Scientist: The target is a VOC family protein from Acinetobacter: MRTRPRYFIYKGNLADMSNCFHLAYNVRDLNQCRDFYTKVLGCIEGRSTKTWIDLNFFGHQLSLHLGEPFSVSNTGLVDKYKVPMPHLGLILPMKEWEKLAQNLVAHHIQFIIPPSIRFKGKPGEQAIMFFSDPSGNPIEIKGFSNMTSIFAK

The starting design is a 64-residue minibinder: QPSTPEEKEERKRIYEEMIQEVENKGPSEDKKRAVDVLLFLAKKTKNLKTIKALAEQLRQILNQ

The predicted pose of the binder on its target:
Amino acid sequence: MRTRPRYFIYKGNLADMSNCFHLAYNVRDLNQCRDFYTKVLGCIEGRSTKTWIDLNFFGHQLSLHLGEPFSVSNTGLVDKYKVPMPHLGLILPMKEWEKLAQNLVAHHIQFIIPPSIRFKGKPGEQAIMFFSDPSGNPIEIKGFSNMTSIFAK
Amino acid sequence: QPSTPEEKEERKRIYEEMIQEVENKGPSEDKKRAVDVLLFLAKKTKNLKTIKALAEQLRQILNQ
Repeated sequence: MRTRPRYFIYKGNLADMSNCFHLAYNVRDLNQCRDFYTKVLGCIEGRSTKTWIDLNFFGHQLSLHLGEPFSVSNTGLVDKYKVPMPHLGLILPMKEWEKLAQNLVAHHIQFIIPPSIRFKGKPGEQAIMFFSDPSGNPIEIKGFSNMTSIFAK
Repeated sequence: QPSTPEEKEERKRIYEEMIQEVENKGPSEDKKRAVDVLLFLAKKTKNLKTIKALAEQLRQILNQ
């Protein structure tokens, strides 16, 4: 039996669908990155072929294709850090962020920005960590205690 | 999974050593943003391998 839709249908109103983000980029070694995304980050593997794989990336679709990764420039500014641009970002509830941070540290991930807090004591208070996948694709993970604060001014 | 008494004591020793290292180094305000999070995670974790890895990361930050 199909689970209940996340939205409702009634006359003149919104259909009960949810959106998810889709992103695709190249990796130099599909198997190495498959292992990183599934075993270290906890993504769920979907369809795959010899040259690409779909991942459930925390409820979004990330597709990895075998090929040369996109170029990055270390021109972004996050506090005193210069960070790679562009990068993939994910925002988690704080408890899920904490759990992921512990697992990344336990796997000896080399961070661009180690697990840390920004805007402590202010409305925009958030945890951050920044690293790369095995092909150098940059990833930033943020954590918020209150998800409505993502857009706080 | 519950820790053995030996693992619990080793985690406590590592955590206290991390605290002492931070006090001795007196990190700058910029470093404190990461140091405070690493200490928080180290106090919270029940996993001996995880606290050892957290201590390594802390030392890297303190020695930058």

Where does it sit?

Colleague: Its second and third helices lie across the target's helical stretch around E98, Q102 and V105, the loop and strand from F111 to K120, and the patch from D79 to Y81. Every structure and outcome here is computed, with no binding measurements behind it.

Scientist: The binder's V37, on helix 2, rests against the target's W97, P115, S116 and I117. Does V37M gain or lose affinity?

Colleague: It gains predicted affinity and becomes the running best. M37 meets the same residues, although the binder's L41 loses touch with Q102. Methionine is longer and more flexible, so it probably fills this largely hydrophobic pocket better.

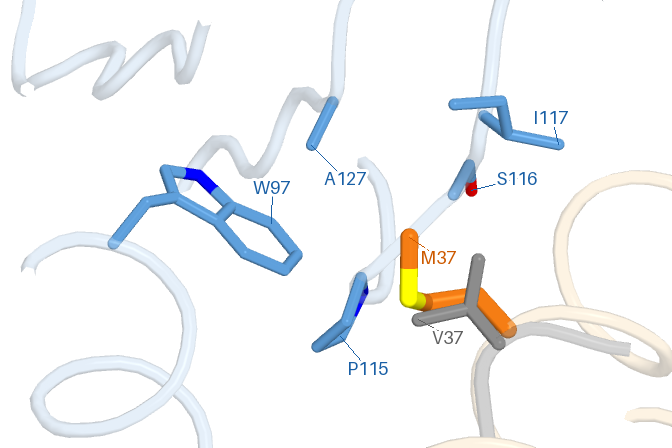
V37M beside the target's W97, P115, S116, I117 and A127, with old side chains gray, new ones orange and target residues blue. Throughout, dashed lines are the polar contacts of just the one model drawn; the text goes by what most predictions agree on, which may be fewer bonds.

Scientist: On the same helix, F40 lies against the target's E98, and K44 forms a salt bridge with it. How do F40M and K44F together affect the bound state?

Colleague: It is predicted to be greatly destabilised, with no reliable placement for the binder. Phenylalanine cannot pair with the charge on E98, a plausible cause, but the two changes aren't separated.

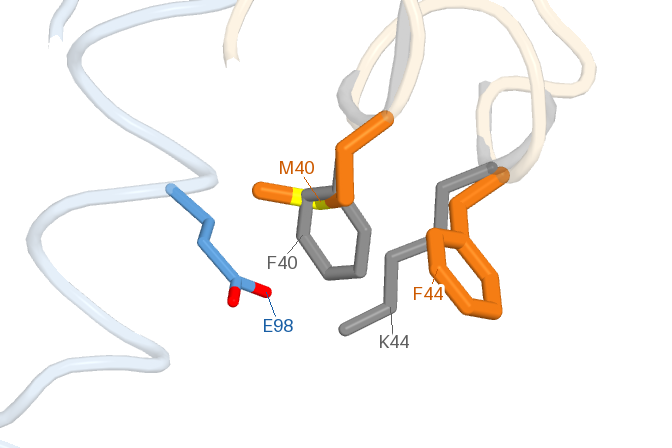
F40M and K44F near the target's E98, overlaid on the earlier design's pose.

Scientist: The binder's L38 grazes P115, and its L41 sits against E98. Does L38F with L41E raise, lower or preserve binding?

Colleague: Predicted binding is preserved, and the running best stays. The binder shifts: F38 reaches V105 and F111, while E41 hydrogen-bonds to Q102 and touches V105 and A106. The backbone hydrogen bond to I117 passes from the binder's R33 to its D30, which leaves K80. Gains and losses seem to cancel.

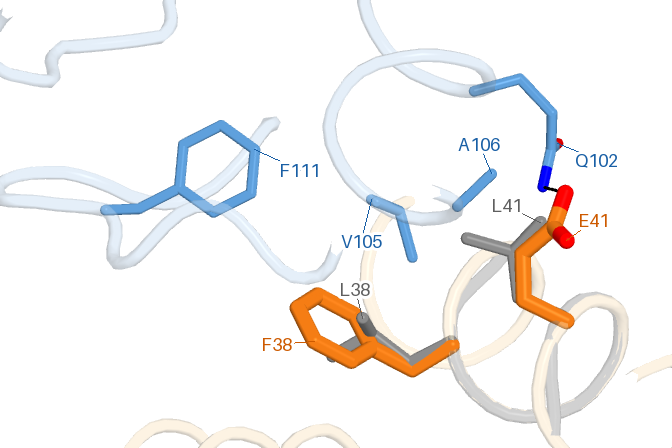
L38F and L41E with the target's Q102, V105, A106 and F111, the old binder overlaid on the new pose.

Scientist: On helix 3, A53 touches the target's V105. How would A53I change engagement?

Colleague: It weakens sharply in the prediction, and no dependable pose emerges. The helix probably lies so close to V105 that a larger, branched side chain has no room.

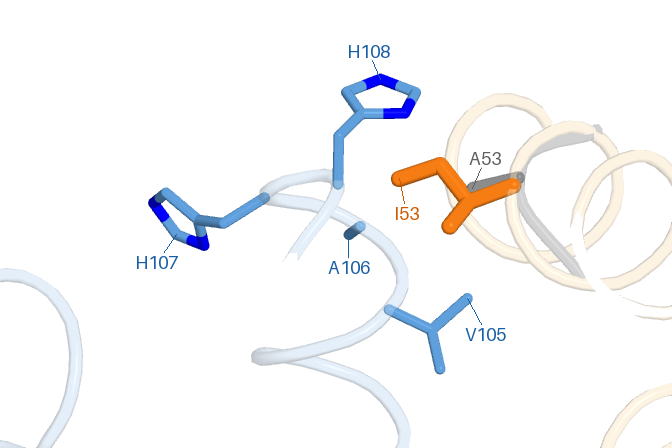
A53I against the target's V105, A106, H107 and H108, overlaid on the earlier design's pose.

Scientist: The binder's R33 makes a salt bridge with D79 and a backbone hydrogen bond with I117. What does R33F do to the interaction?

Colleague: It loosens the modelled interaction. F33 leans on I117, but both polar links are gone. A hydrophobic contact apparently cannot make up for them.

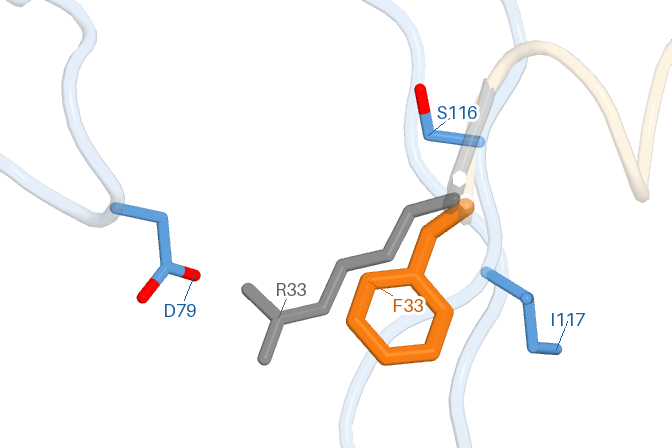
R33F beside the target's D79, S116 and I117.

Scientist: Take P2E, D30G and M37V. The binder's P2 has no lasting target contact, D30 touches K80, and M37 occupies the W97 pocket. Would this variant beat the running best?

Colleague: Probably not; it is predicted to fall far short, without a trustworthy pose. Going back to valine gives up the earlier gain, but the starting design docks with valine, so that alone seems insufficient. Glycine may also weaken helix 2.

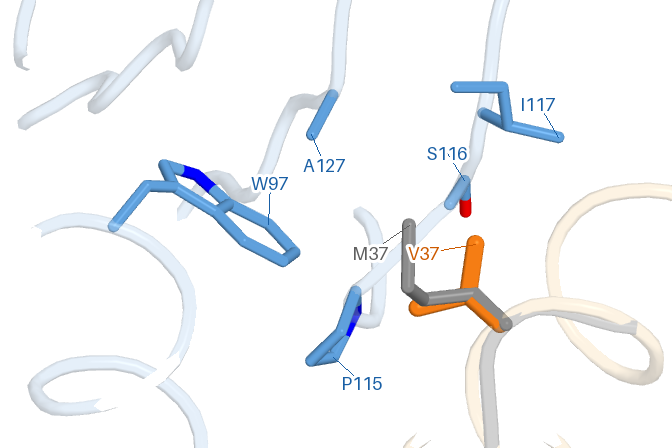
M37V among the target's W97, P115, S116, I117 and A127, overlaid on the earlier design's pose.

Scientist: On helix 3, Q57 brushes the target's I109, F111 and P114, and Q60 brushes Q110. Does Q57E with Q60K gain or lose affinity?

Colleague: It gains predicted affinity, and both changes enter the running best. E57 now settles against F111, while K60 still only skims Q110. The closer packing may help, and opposite charges a turn apart could steady the helix, but neither change can claim the credit alone.

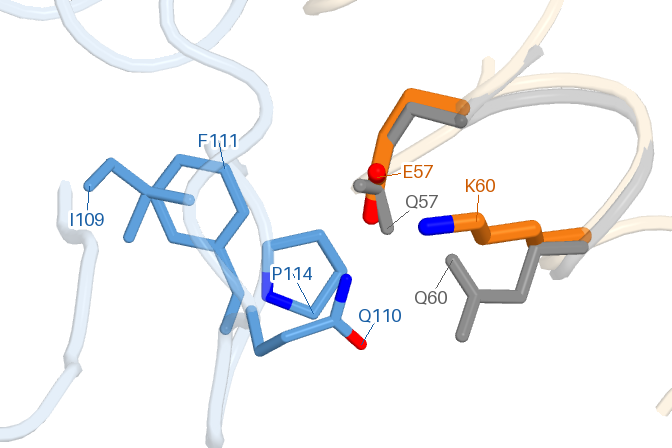
Q57E and Q60K near the target's I109, Q110, F111 and P114.

Scientist: On helix 2, A34 rests on the target's P114. What is the impact of A34S on the bound state?

Colleague: It is essentially unaltered in the prediction, so alanine stays. S34 keeps the contact and hydrogen-bonds to the backbone of P114 and P115, while the binder's K44 is no longer near the like-charged K95. The new bonds may only repay the cost of taking a hydroxyl out of water.

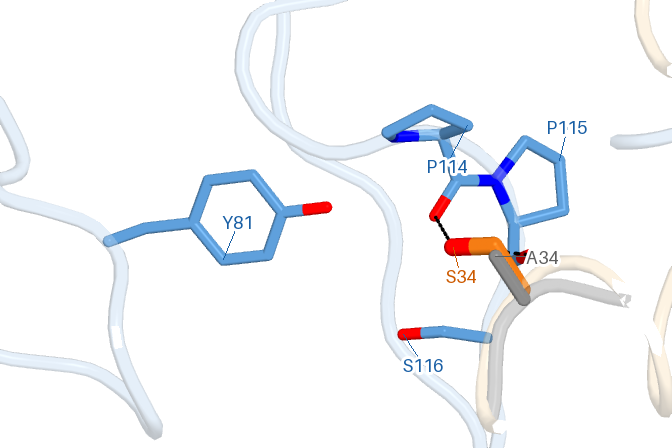
A34S beside the target's Y81, P114, P115 and S116.

Scientist: The binder's T50, on helix 3, lies against Q102. Does T50S raise, lower or preserve binding?

Colleague: It lowers predicted binding. S50 loses Q102 and makes only glancing contact with A106. Serine keeps the hydroxyl but lacks threonine's methyl group, which probably supplies the packing.

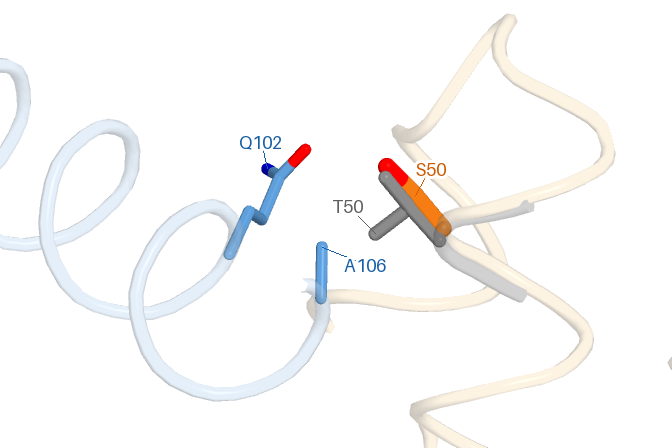
T50S near the target's Q102 and A106.

Scientist: The binder's L38 now rests on P115, and its A53 on V105. How would L38P with A53Q change engagement?

Colleague: Modelled engagement is much weaker, and the binder adopts a different pose. P38 has no stable contact, while Q53 touches F111 and P114 and hydrogen-bonds to the F111 backbone. Proline likely disrupts helix 2, and glutamine may not fit beside V105; either could displace the binder.

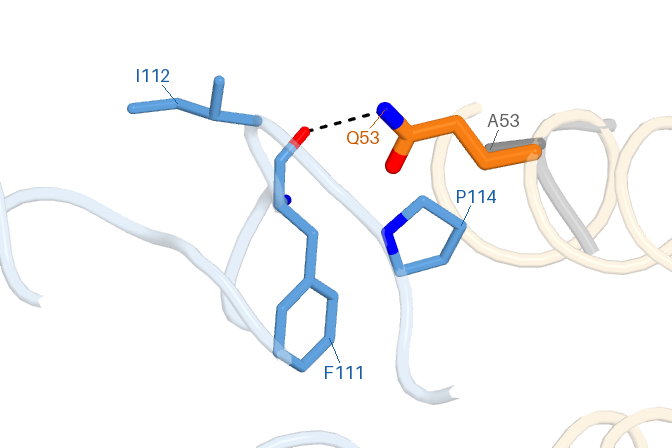
A53Q with the target's F111, I112 and P114, the old binder overlaid on the new pose.

Scientist: Both A53 and L54 of the binder touch V105. What does A53T with L54F do to the interaction?

Colleague: It loosens greatly in the prediction. Both keep V105, with T53 adding H108 and F54 adding Q102. Elsewhere, though, the binder loses R33's backbone bond to I117, D36's salt bridge to K120 and T45's hydrogen bond to Q102. The extra bulk may lever those contacts apart.

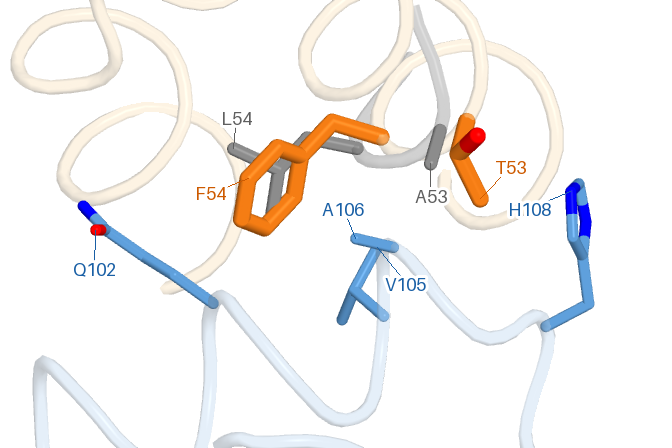
A53T and L54F against the target's Q102, V105, A106 and H108.

Scientist: The binder's E57 lies on F111. Would E57D beat the running best?

Colleague: Probably not; its predicted binding is far poorer, with no convincing pose. The charge is unchanged, which points to shape. Aspartate is a carbon shorter than glutamate or the original glutamine and less suited to a helix, so it may lose both reach and helical stability.

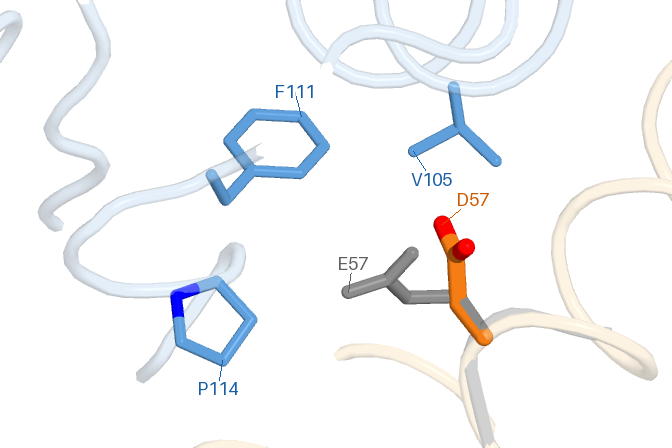
E57D near the target's V105, F111 and P114, overlaid on the earlier design's pose.

Scientist: On helix 2, D30 touches K80, A34 touches P114 and F40 touches E98. Does combining D30L, A34S and F40L gain or lose affinity?

Colleague: It gains predicted affinity, and all three are carried forward. L30 rests on Y81, and S34 bonds to the backbone of P114 and P115. L40 hardly reaches E98, while the binder's K44 packs against that glutamate and is no longer close to K95. A34S alone made no clear difference, so the gain probably involves one or both leucines, or the combination.

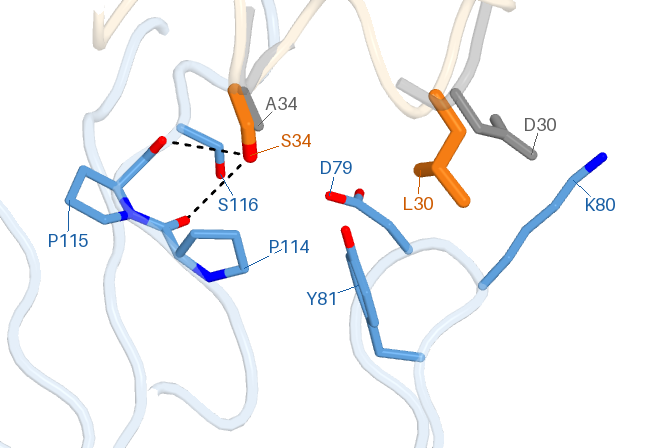
D30L and A34S with the target's D79, K80, Y81, P114, P115 and S116.

Scientist: On helix 3, L58 has no consistent target contact, and I61 rests on P114. How do L58F and I61V affect the bound state?

Colleague: The modelled bound state is about as stable, so neither is kept. F58 stays off the target, and V61 still reaches P114. A smaller hydrophobic side chain seems enough there.

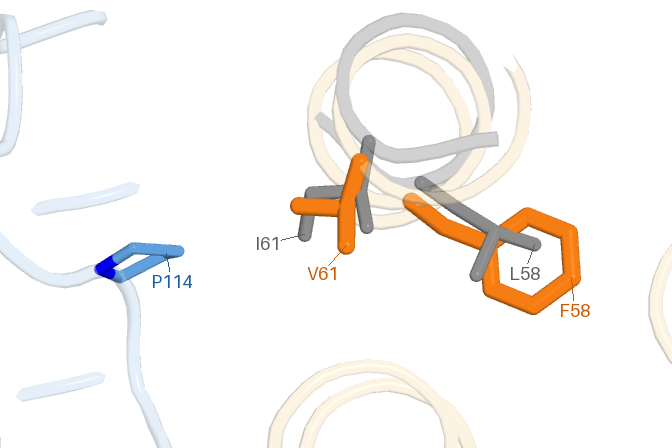
L58F and I61V near the target's P114.

Scientist: The binder's L30 sits on Y81, while its I51 makes no regular contact. Does L30E with I51A raise, lower or preserve binding?

Colleague: It preserves predicted binding, leaving the running best in place. E30 lies against K80 instead, and A51 remains out of contact. Position 30 seems able to use either neighbour, so leucine is probably not essential.

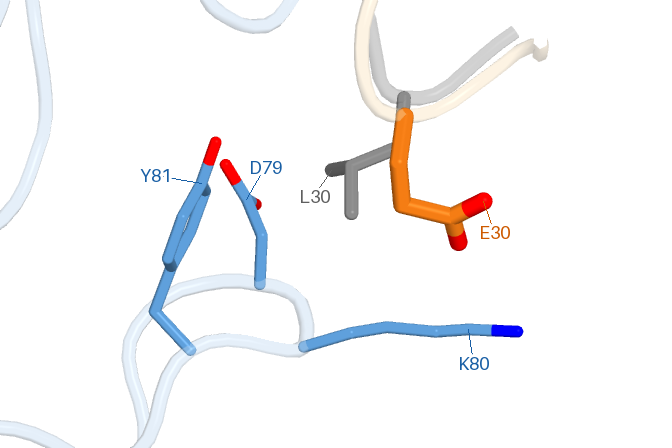
L30E beside the target's D79, K80 and Y81.

Scientist: N47, in the binder's loop between helices 2 and 3, has no persistent contact. How would N47D change engagement?

Colleague: Predicted engagement is about the same, and asparagine stays. D47 also remains clear of the target, so the new charge presumably has little to act on.

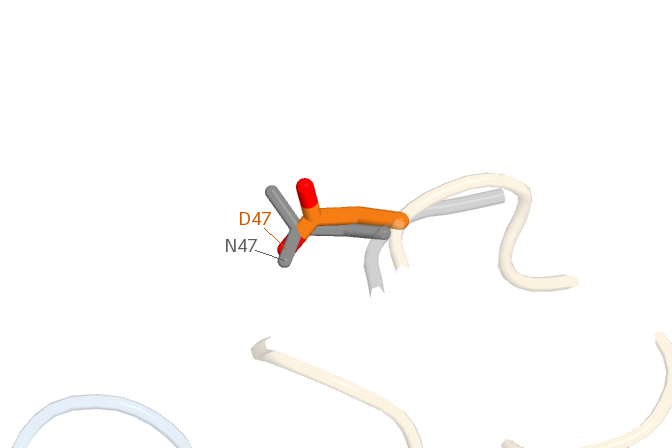
N47D, with no target residue close enough to draw.

Scientist: The binder's A53 touches V105, and its I61 touches P114. What does A53R with I61P do to the interaction?

Colleague: It is predicted to loosen greatly. R53 lies along V105, A106 and H108, hydrogen-bonding to the histidine, but P61 loses hold of the target. The binder's L30 picks up K80 and its L41 picks up P115, while S34 loses its bond to P114. Crowding at 53 and proline distorting helix 3 could both contribute.

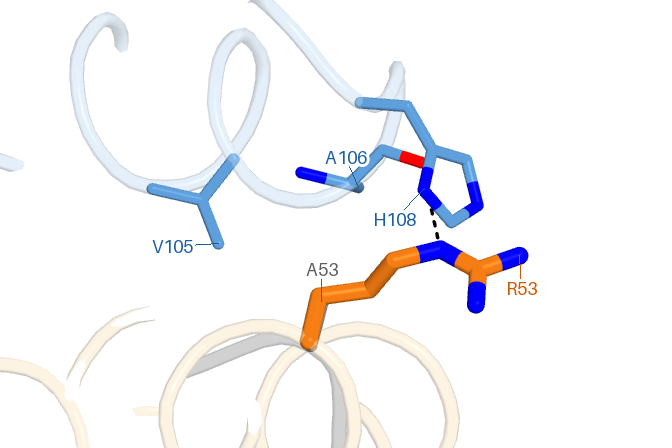
A53R against the target's V105, A106 and H108.

Scientist: Which design comes out best overall?

Colleague: The one carrying D30L, A34S, V37M, F40L, Q57E and Q60K. It is predicted to bind far better than the start, with a confidently modelled interface: QPSTPEEKEERKRIYEEMIQEVENKGPSELKKRSVDMLLLLAKKTKNLKTIKALAEELRKILNQ

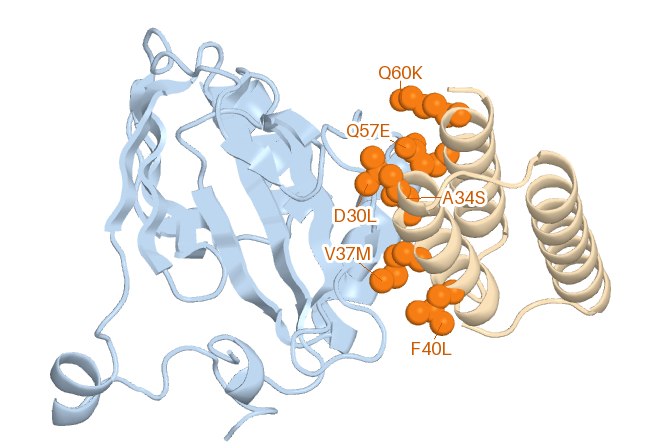
The final complex, with the target pale blue, the binder pale orange and side chains that differ from the start as orange spheres.

Scientist: So what does this target want from a binder?

Colleague: On the binder's helix 2, the predictions favor methionine over valine at 37, against W97 and P115 to I117. Around it they favor arginine at 33 for D79. The best design also pairs D36 with K120 and K44 with E98, and bonds T45 to Q102, though those roles aren't tested singly. Position 34 takes alanine or serine, and 30 tolerates aspartate, leucine or glutamate.

On helix 3, they favor threonine at 50 against Q102, alanine at 53 with leucine at 54 against V105, glutamate at 57 along F111, and isoleucine or valine at 61 on P114.

They argue against shortening 50 or 57, replacing R33 with an aromatic ring, or enlarging 53: every variant with a bigger residue there fares far worse, although only isoleucine is tried alone. Variants that put proline or glycine into these helices also fare badly, always alongside other changes. Extra contacts do not guarantee better predicted binding when existing ones are lost.